Redesigning a Minibinder for a DUF559 Domain-Containing Protein

The target is a DUF559 domain-containing protein from an Altiarchaeales archaeon, and the binder is a 72-residue minibinder.

Target sequence: MISQLAKSVRESLKKALPNTLIKEEEYISYKGQRLFFDFYLPTLHLYVEVQGVQHTEFVEHFHKDASAYRAQKKRDALKKEWCDLNDETLLCIHHNEIPISTADLLLKIEEAQNNG
Starting binder sequence: DRYIERLIAENPSFRLFIAWVLRRVRRFKRRDDDLDDLVRLIRQILQRNRDFLEFIGVDEDDVFDYIMEEMR

Co-folded model of the target and the binder:
Amino acid sequence: MISQLAKSVRESLKKALPNTLIKEEEYISYKGQRLFFDFYLPTLHLYVEVQGVQHTEFVEHFHKDASAYRAQKKRDALKKEWCDLNDETLLCIHHNEIPISTADLLLKIEEAQNNG
Amino acid sequence: DRYIERLIAENPSFRLFIAWVLRRVRRFKRRDDDLDDLVRLIRQILQRNRDFLEFIGVDEDDVFDYIMEEMR
Repeated sequence: MISQLAKSVRESLKKALPNTLIKEEEYISYKGQRLFFDFYLPTLHLYVEVQGVQHTEFVEHFHKDASAYRAQKKRDALKKEWCDLNDETLLCIHHNEIPISTADLLLKIEEAQNNG
Repeated sequence: DRYIERLIAENPSFRLFIAWVLRRVRRFKRRDDDLDDLVRLIRQILQRNRDFLEFIGVDEDDVFDYIMEEMR
């Protein structure tokens, strides 16, 4: 099920890149884990991940939350590693950036391509 | 190729595609400077994306020439 944040990003991608195929909810297998991405644009070799509020904060009152947080950070590192090894670009869009304009989205894609 | 540069400036999908191709080809060239291998890589990339290039309305051979010029 696609989140409201991901739906907003999808519409921005369609507007910025109107005739480019967008695949949704893509998985890859790497180092024994299935890694999830919100979108993949195969022609551009671009994976897009939308990061919600829980992605950015550790809730300090619970030890299982700390373990889950560390596991998430390890998966994030694996996603970046896999993309780098396969000449794929990974763009992460933080909830604070949403809704994102088409101009800002294109700039972020270009920046992500240059940093990969 | 003046029309290729215009397409890059005016079409974000084409611009981002070209940027990816150039990066991929430059990474390859650092490890293998055999011209025949470089040509094969570029031709394979363009062949795999033929439908996209037809949609953009750009000649595959013109894109090849542009990429080769950027590698010199």

Structures and effects alike are computed from models of the interface; none has been measured by experiment.

What happens when p.Trp20Asn and p.Arg27Tyr are made together on the binder's second helix? In the starting design, which is the first reference, Trp20 packs against the target's His45 and hydrogen-bonds to the backbone of its Asp87, while Arg27 forms a salt bridge with Asp87. The predicted effect is strongly negative, and the reference stays. The model offers no reliable placement for either new side chain. Losing a large aromatic and a positive charge together probably hurts, though the two swaps can't be separated.

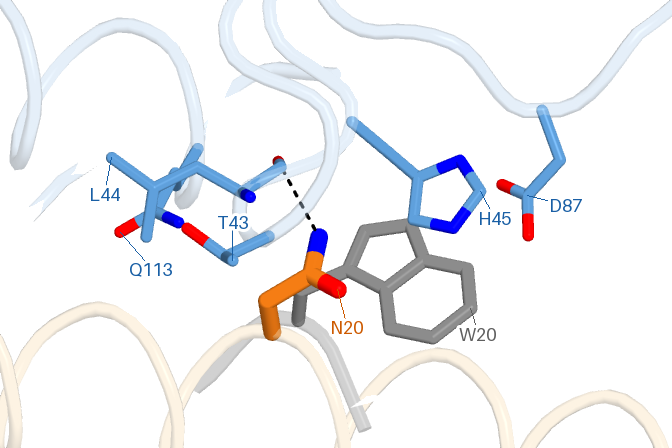
Close-up of p.Trp20Asn, with the old side chain gray, the new one orange and target residues Thr43, Leu44, His45, Asp87 and Gln113 blue. Only one of the repeated predictions is pictured each time, with dashes for its possible hydrogen bonds; the discussion ignores those that don't recur across predictions.

Can p.Ser13Glu on helix 2 and p.Phe55Lys on helix 3 improve the fit? Ser13 hydrogen-bonds to the target's Thr20, and Phe55 packs on its Asn19. This pair comes out ahead in the prediction, so both swaps are carried into the new reference. Glu13 now packs on target residues Leu17, Pro18 and Asn19 and hydrogen-bonds to both the side chains and the backbone of Asn19 and Thr20. Lys55 still packs on Asn19. Binder Phe17 gains packing on Thr43, while Arg15 loses its salt bridge with Glu110. Glutamate's longer, charged side chain likely suits this polar patch better than serine, but the gain belongs to the pair.

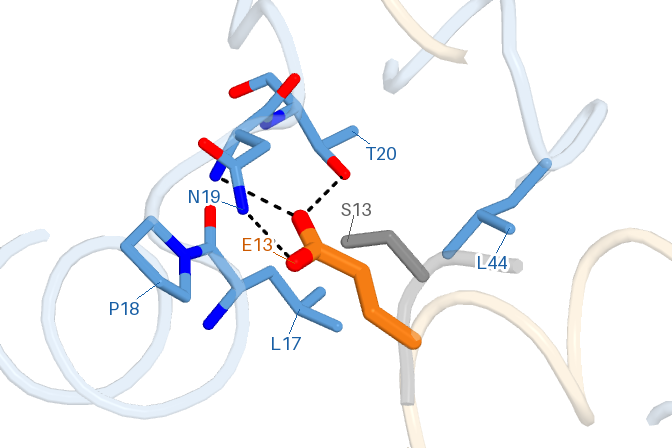
Close-up of p.Ser13Glu with target residues Leu17, Pro18, Asn19, Thr20 and Leu44.

What if p.Arg23Ile, p.Arg24Asn and p.Ile56Leu are combined? Arg23 hydrogen-bonds to the backbone of the target's Gln113, Arg24 packs on and salt-bridges Asp87, and Ile56, on helix 3, makes only slight contact with Asn19. The calculation strongly disfavors the trio, and the reference is kept. None of the new side chains is placed with confidence. Two positive charges disappear near an acidic residue, which may explain much of the loss.

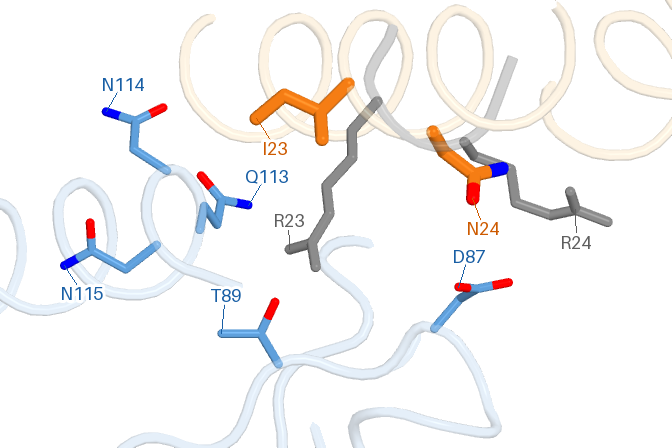
Close-up of p.Arg23Ile and p.Arg24Asn with target residues Asp87, Thr89, Gln113, Asn114 and Asn115.

Does the interface tolerate p.Leu16Val, p.Phe52Ile and p.Lys55Glu? Leu16 packs on the target's Leu44, Ile109 and Glu110, and its own backbone hydrogen-bonds to Gln113. Phe52 packs on Asn19 and Thr43, and Lys55 on Asn19. The modelled interaction becomes far weaker, so nothing is carried forward. Val16 keeps Leu44 and Ile109 but loses the backbone hydrogen bond; Ile52 reaches only Thr43, and Glu55 hardly meets Asn19. Glu13 also loses hydrogen bonds to Asn19 and Thr20, despite new contacts from Arg15 and Arg23. Smaller side chains probably fill the surface less well.

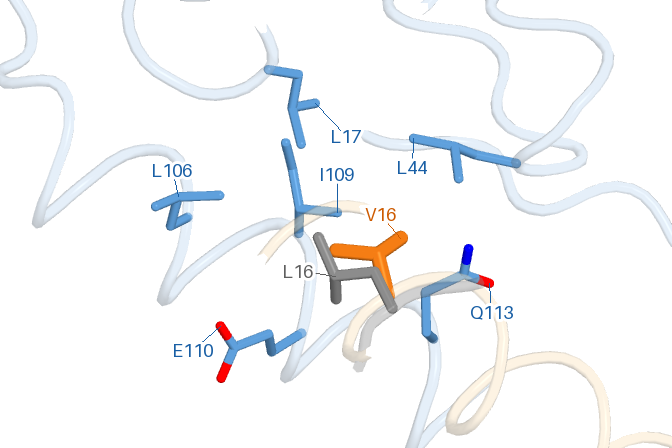
Close-up of p.Leu16Val with target residues Leu17, Leu44, Leu106, Ile109, Glu110 and Gln113.

Is arginine essential at position 27, or will lysine do? This trial pairs p.Arg27Lys with p.Asp34Ser. Arg27 salt-bridges the target's Asp87, whereas Asp34 sits in a loop with no steady target contact. The predicted effect is neutral, and the reference stands. Lys27 keeps the salt bridge and also packs on Asp87, while Ser34 remains uninvolved. Preserving the positive charge is the likely reason that so little changes.

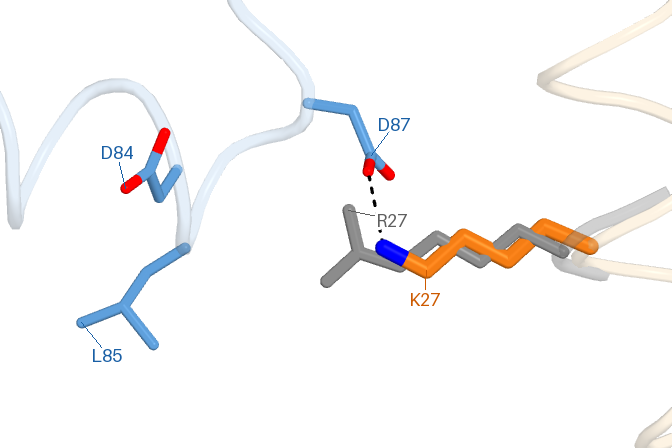
Close-up of p.Arg27Lys with target residues Asp84, Leu85 and Asp87.

How do p.Glu13Leu and p.Leu16Thr fare when a polar residue turns greasy and a greasy one turns polar? Glu13 holds the target's Asn19 and Thr20 by hydrogen bonds and packs on Leu17 and Pro18; Leu16 packs on Leu44, Ile109 and Glu110. The double swap lands far behind in the prediction, leaving the reference unchanged. Neither new residue has a trustworthy pose. Both probably mismatch their surroundings in polarity, but the trial doesn't show which matters more.

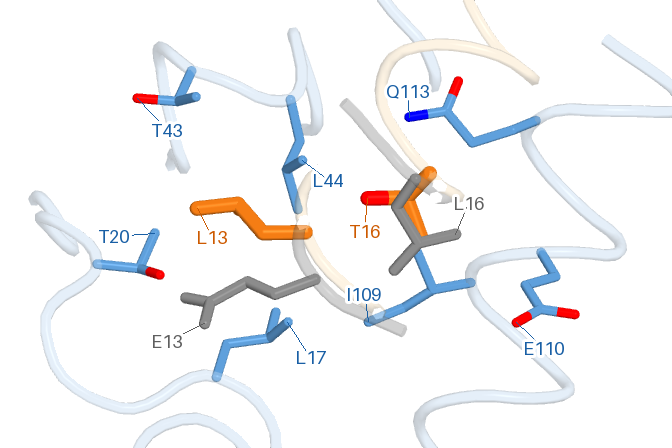
Close-up of p.Glu13Leu and p.Leu16Thr with target residues Leu17, Thr20, Thr43, Leu44, Ile109, Glu110 and Gln113.

Would a bigger side chain at position 16 help? Here p.Leu16Trp comes with p.Arg27Asn, replacing Leu16's packing on the target's Leu44, Ile109 and Glu110 and Arg27's salt bridge with Asp87. The calculation disfavors the pair by a wide margin, and the reference remains. The model settles on no dependable position for either residue. Tryptophan may be too bulky here, and asparagine can't replace arginine's charge.

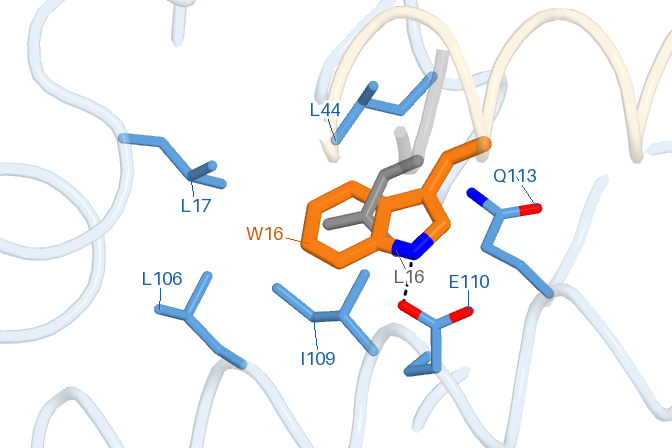
Close-up of p.Leu16Trp with target residues Leu17, Leu44, Leu106, Ile109, Glu110 and Gln113.

What follows from reversing a charge with p.Arg15Glu while also making p.Lys55Tyr? Arg15 only grazes the target's Glu110, and Lys55 packs on Asn19. The predicted effect is heavily negative, so neither swap is kept. Glu15 sits near Glu110 with the same charge, while Tyr55 packs on Asn19 and hydrogen-bonds to it. Glu13, however, loses its hydrogen bond to the Asn19 side chain. Repulsion between the two glutamates is a plausible contributor.

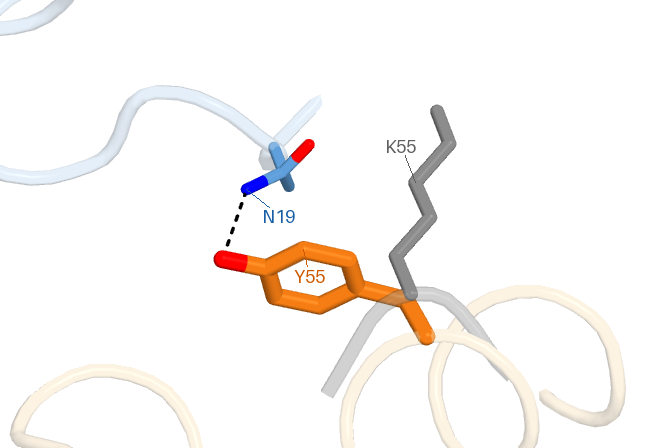
Close-up of p.Lys55Tyr with target residue Asn19.

And if position 15 stays positive, through p.Arg15Lys, alongside p.Gln47Ser and p.Gly57Ser? Arg15 has only its light touch on the target's Glu110; Gln47 and Gly57 have no steady target contact. The trial ends level with the reference, which is retained. Lys15 forms a salt bridge with Glu110, and Ile56 begins to pack on Asn19, while both serines stay clear of the target. The contacts don't explain why these additions bring no predicted gain.

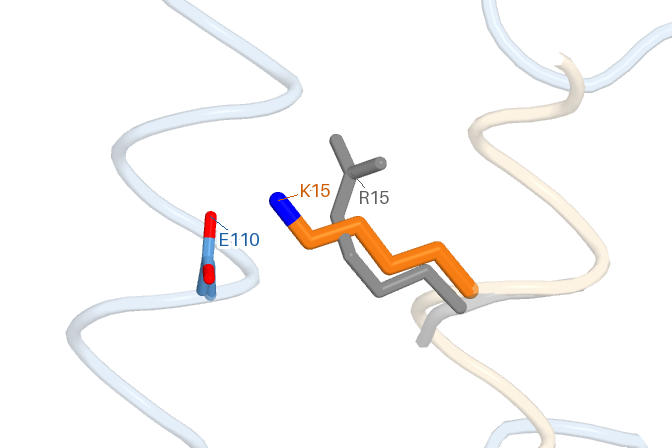
Close-up of p.Arg15Lys with target residue Glu110.

Can p.Leu16Met stand in for leucine while p.Arg24Glu reverses a charge? Leu16 packs on the target's Leu44, Ile109 and Glu110 and makes a backbone hydrogen bond to Gln113; Arg24 packs on and salt-bridges Asp87. The calculation sees almost no difference, and the reference holds. Met16 keeps all those contacts and adds packing on Leu106 and Gln113. Glu24 lies beside like-charged Asp87, but Arg15 regains a salt bridge with Glu110. The gains may offset the repulsion.

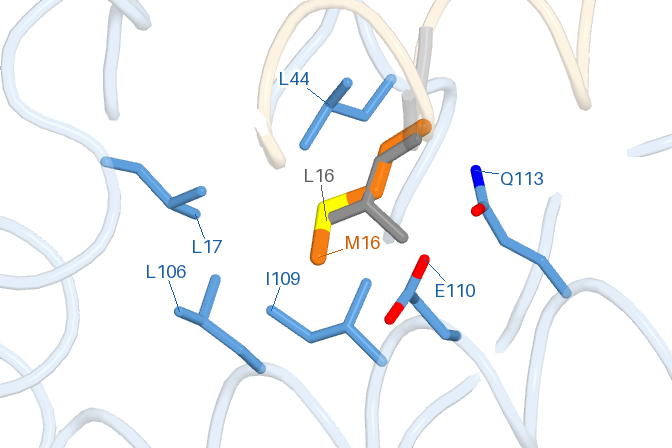
Close-up of p.Leu16Met with target residues Leu17, Leu44, Leu106, Ile109, Glu110 and Gln113.

What do p.Glu13Leu, p.Arg15Asn and p.Arg23Glu do together? They replace Glu13's packing and hydrogen bonds around the target's Asn19 and Thr20, Arg15's faint contact with Glu110, and Arg23's hydrogen bond to the backbone of Gln113. The modelled interaction weakens greatly, and the reference carries on. No new side chain is confidently placed. Losing Glu13's polar contacts likely hurts, though the other two swaps may share the blame.

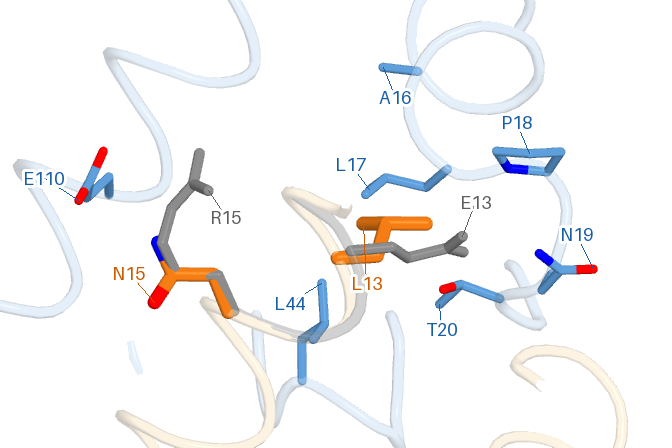
Close-up of p.Glu13Leu and p.Arg15Asn, the variant laid onto the earlier design's pose, with target residues Ala16, Leu17, Pro18, Asn19, Thr20, Leu44 and Glu110.

Could the middle of helix 2 accept p.Leu16Pro, p.Phe17Leu and p.Trp20Phe? Leu16 packs on the target's Leu44, Ile109 and Glu110, Phe17 on Thr43, and Trp20 on His45 while hydrogen-bonding to Asp87's backbone. The set falls far behind, so the reference is unchanged. All three positions lack a reliable pose. Proline generally disrupts a helix, which is a likely cause, but the other swaps aren't tested separately.

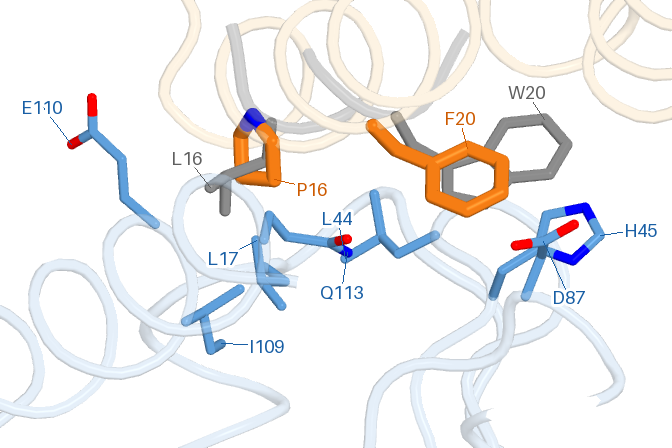
Close-up of p.Leu16Pro and p.Trp20Phe with target residues Leu17, Leu44, His45, Asp87, Ile109, Glu110 and Gln113.

What changes with p.Ala19Met, p.Trp20Thr and p.Arg23Lys? Ala19 barely reaches the target's Gln113, Trp20 packs on His45 and hydrogen-bonds to Asp87's backbone, and Arg23 hydrogen-bonds to Gln113's backbone. The predicted effect is strongly positive, and all three swaps enter the new reference. Met19 packs on Glu110 and Gln113; Thr20 packs on Leu44 and His45 and hydrogen-bonds to Gln113; Lys23 keeps its hydrogen bond and packs on Gly116. Arg24 trades its salt bridge with Asp87 for contacts with His45 and Asp87's backbone. A longer side chain at 19 and a smaller polar one at 20 may fit better together, but the credit is shared.

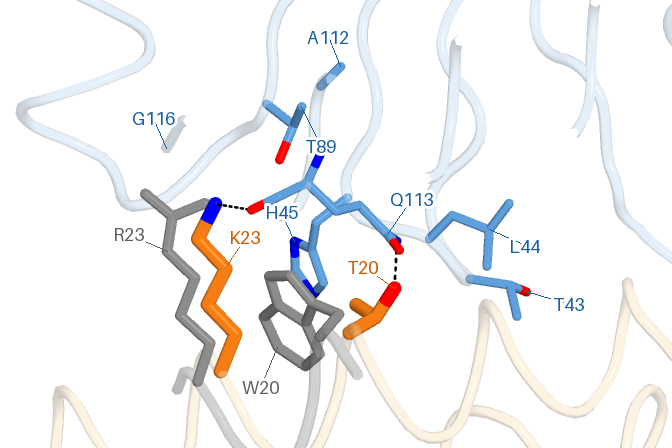
Close-up of p.Trp20Thr and p.Arg23Lys with target residues Thr43, Leu44, His45, Thr89, Ala112, Gln113 and Gly116.

Do lysines serve as well as arginines in p.Arg27Lys and p.Arg31Lys? Both arginines now salt-bridge the target's Asp87, and Arg27 also hydrogen-bonds to the backbone of Gly116. The prediction calls it a draw, and the reference stays. Lys27 retains the Asp87 salt bridge but not the Gly116 bond, while Lys31 has no steady contact. One maintained positive charge near Asp87 may be enough.

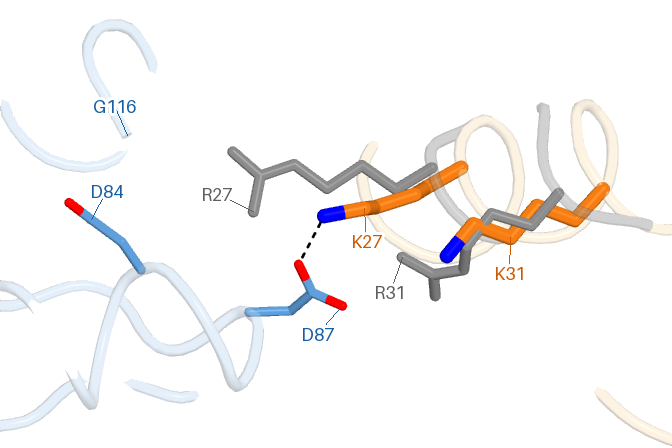
Close-up of p.Arg27Lys and p.Arg31Lys with target residues Asp84, Asp87 and Gly116.

How does helix 2 respond to p.Leu16Ile, p.Phe17Ile and p.Thr20Arg? Leu16 packs on the target's Leu44, Ile109 and Glu110, Phe17 on Thr43, and Thr20 on Leu44 and His45 with a hydrogen bond to Gln113. The calculation strongly disfavors the combination, so none of it is carried forward. The new side chains have no dependable poses. Arginine is much larger than threonine and may not fit, but the two isoleucines could also contribute.

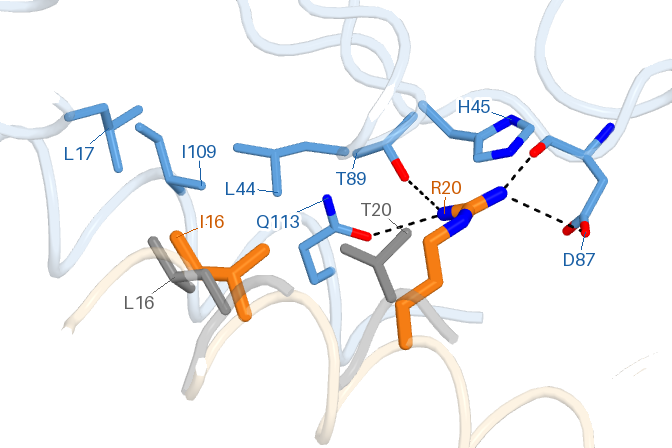
Close-up of p.Thr20Arg and p.Leu16Ile with target residues Leu17, Leu44, His45, Asp87, Thr89, Ile109 and Gln113.

Does p.Arg27Lys behave differently beside p.Asp34Asn? Arg27 salt-bridges the target's Asp87 and hydrogen-bonds to Gly116's backbone; Asp34 still touches nothing steadily. The predicted effect is negligible, and the reference remains. Lys27 keeps the packing and salt bridge with Asp87 but drops the Gly116 bond, and Asn34 makes no steady contact. Retained charge again offers a simple explanation.

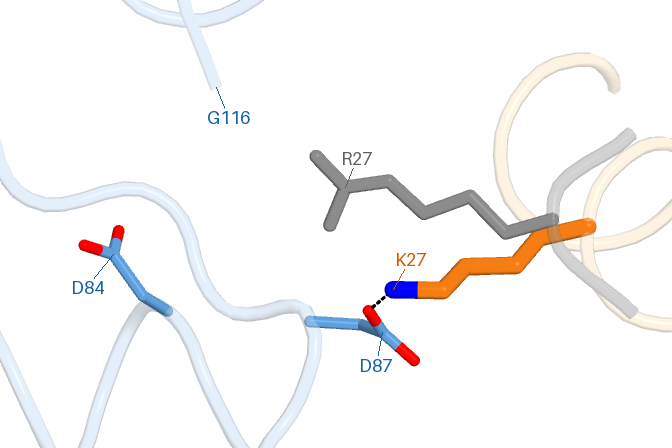
Close-up of p.Arg27Lys with target residues Asp84, Asp87 and Gly116.

Are the lysines at 23 and 55 needed, or can p.Lys23Leu and p.Lys55Ser replace them? Lys23 hydrogen-bonds to the backbone of the target's Gln113 and packs on Gly116, and Lys55 packs on Asn19. The pair neither gains nor loses appreciably in the prediction, so the reference is kept. Leu23 packs on Gln113 instead, and Ser55 still packs on Asn19. The remaining packing may compensate for the lost hydrogen bond.

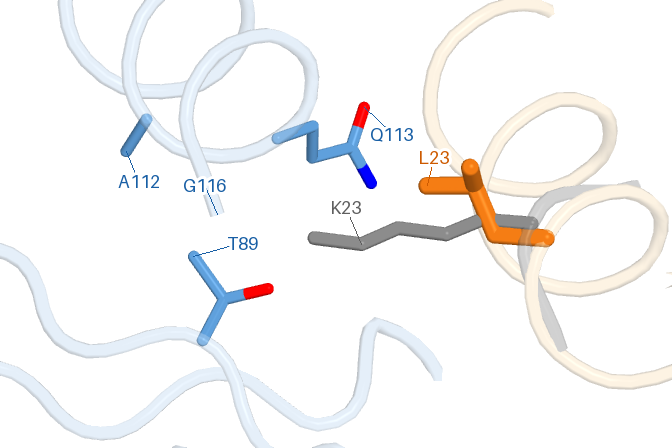
Close-up of p.Lys23Leu with target residues Thr89, Ala112, Gln113 and Gly116.

What becomes of the polar contacts under p.Glu13Val, p.Arg31Gln and p.Asn49Asp? Glu13 packs on the target's Leu17 and Asn19 and hydrogen-bonds to Asn19 and Thr20; Arg31 salt-bridges Asp87; Asn49, on helix 3, packs on and hydrogen-bonds to Thr43. The modelled interaction gets much weaker, and the reference survives. Val13 touches only Leu17, Gln31 has no steady contact, and Asp49 barely meets Thr43. New hydrogen bonds from Thr20 and Arg27 to the backbones of Leu44 and Asp84 don't rescue the design. Valine can't make glutamate's side-chain hydrogen bonds, a likely part of the loss.

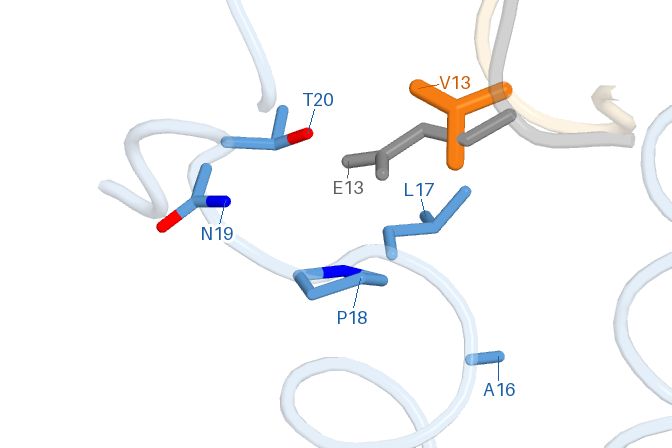
Close-up of p.Glu13Val with target residues Ala16, Leu17, Pro18, Asn19 and Thr20.

Finally, can tyrosine replace phenylalanine in p.Phe17Tyr and p.Phe52Tyr, with p.Arg31His alongside? Phe17 packs on the target's Thr43, Phe52 on Asn19 and Thr43, and Arg31 salt-bridges Asp87. The calculation favors neither version, so the reference is unchanged. Both tyrosines keep the packing of the residues they replace, while His31 loses steady contact. Arg24 regains its Asp87 salt bridge, but Leu16 loses Leu44 and Asn49 its hydrogen bond to Thr43. Keeping an aromatic ring at 17 and 52 probably limits the change.

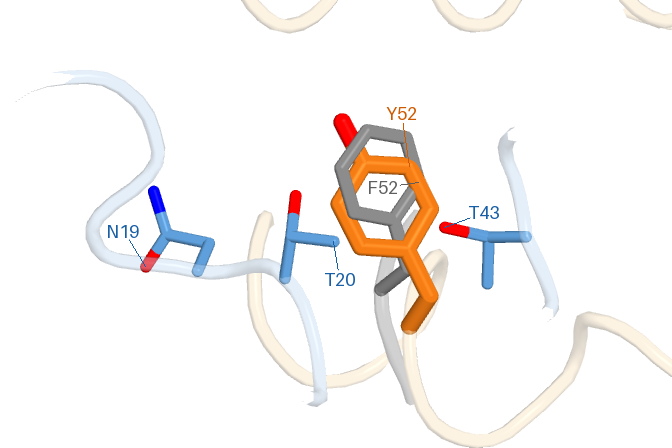
Close-up of p.Phe52Tyr with target residues Asn19, Thr20 and Thr43.

Which design leads in the end? It is the reference carrying p.Ser13Glu, p.Phe55Lys, p.Ala19Met, p.Trp20Thr and p.Arg23Lys, predicted to be far better than the start.

Final binder sequence: DRYIERLIAENPEFRLFIMTVLKRVRRFKRRDDDLDDLVRLIRQILQRNRDFLEKIGVDEDDVFDYIMEEMR

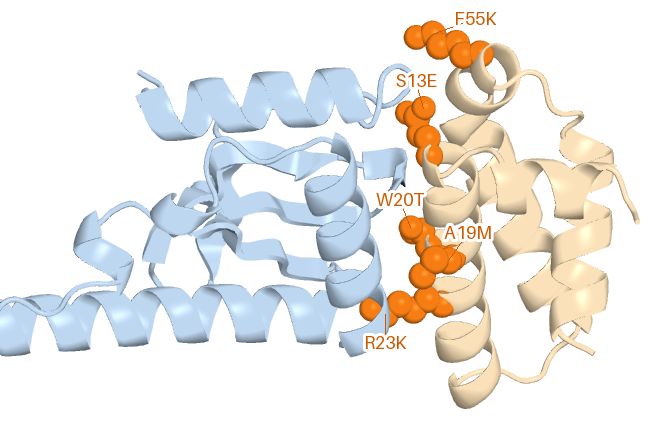
The whole final complex, with the target pale blue, the binder pale orange and the side chains that differ from the start shown as orange spheres.

What, then, does this target want from a binder? The predictions favor a second helix that carries most of the interface, supported by the third. At 13, they favor glutamate, which can hydrogen-bond around the target's Asn19 and Thr20; leucine and valine appear only in losing combinations. At 16, leucine or methionine suits the surface formed by Leu44, Ile109 and Glu110, while valine, isoleucine, threonine, tryptophan and proline all occur in sets that fall far behind.

Methionine at 19, threonine at 20 and lysine at 23 are favored as a group, without showing which matters most. Leucine at 23 is also tolerated. Near Asp87, a positive charge at 27 looks useful, and lysine matches arginine there; position 31 seems more forgiving. At 15, a positive residue is the safer choice beside Glu110. Aromatic residues at 17 and 52 keep their packing, while lysine or serine serves at 55.

The predictions advise against proline within helix 2, greasy residues at 13 and the loss of positive charge at 27. Because most swaps were tried in company, these are leads for single-swap tests, not settled rules.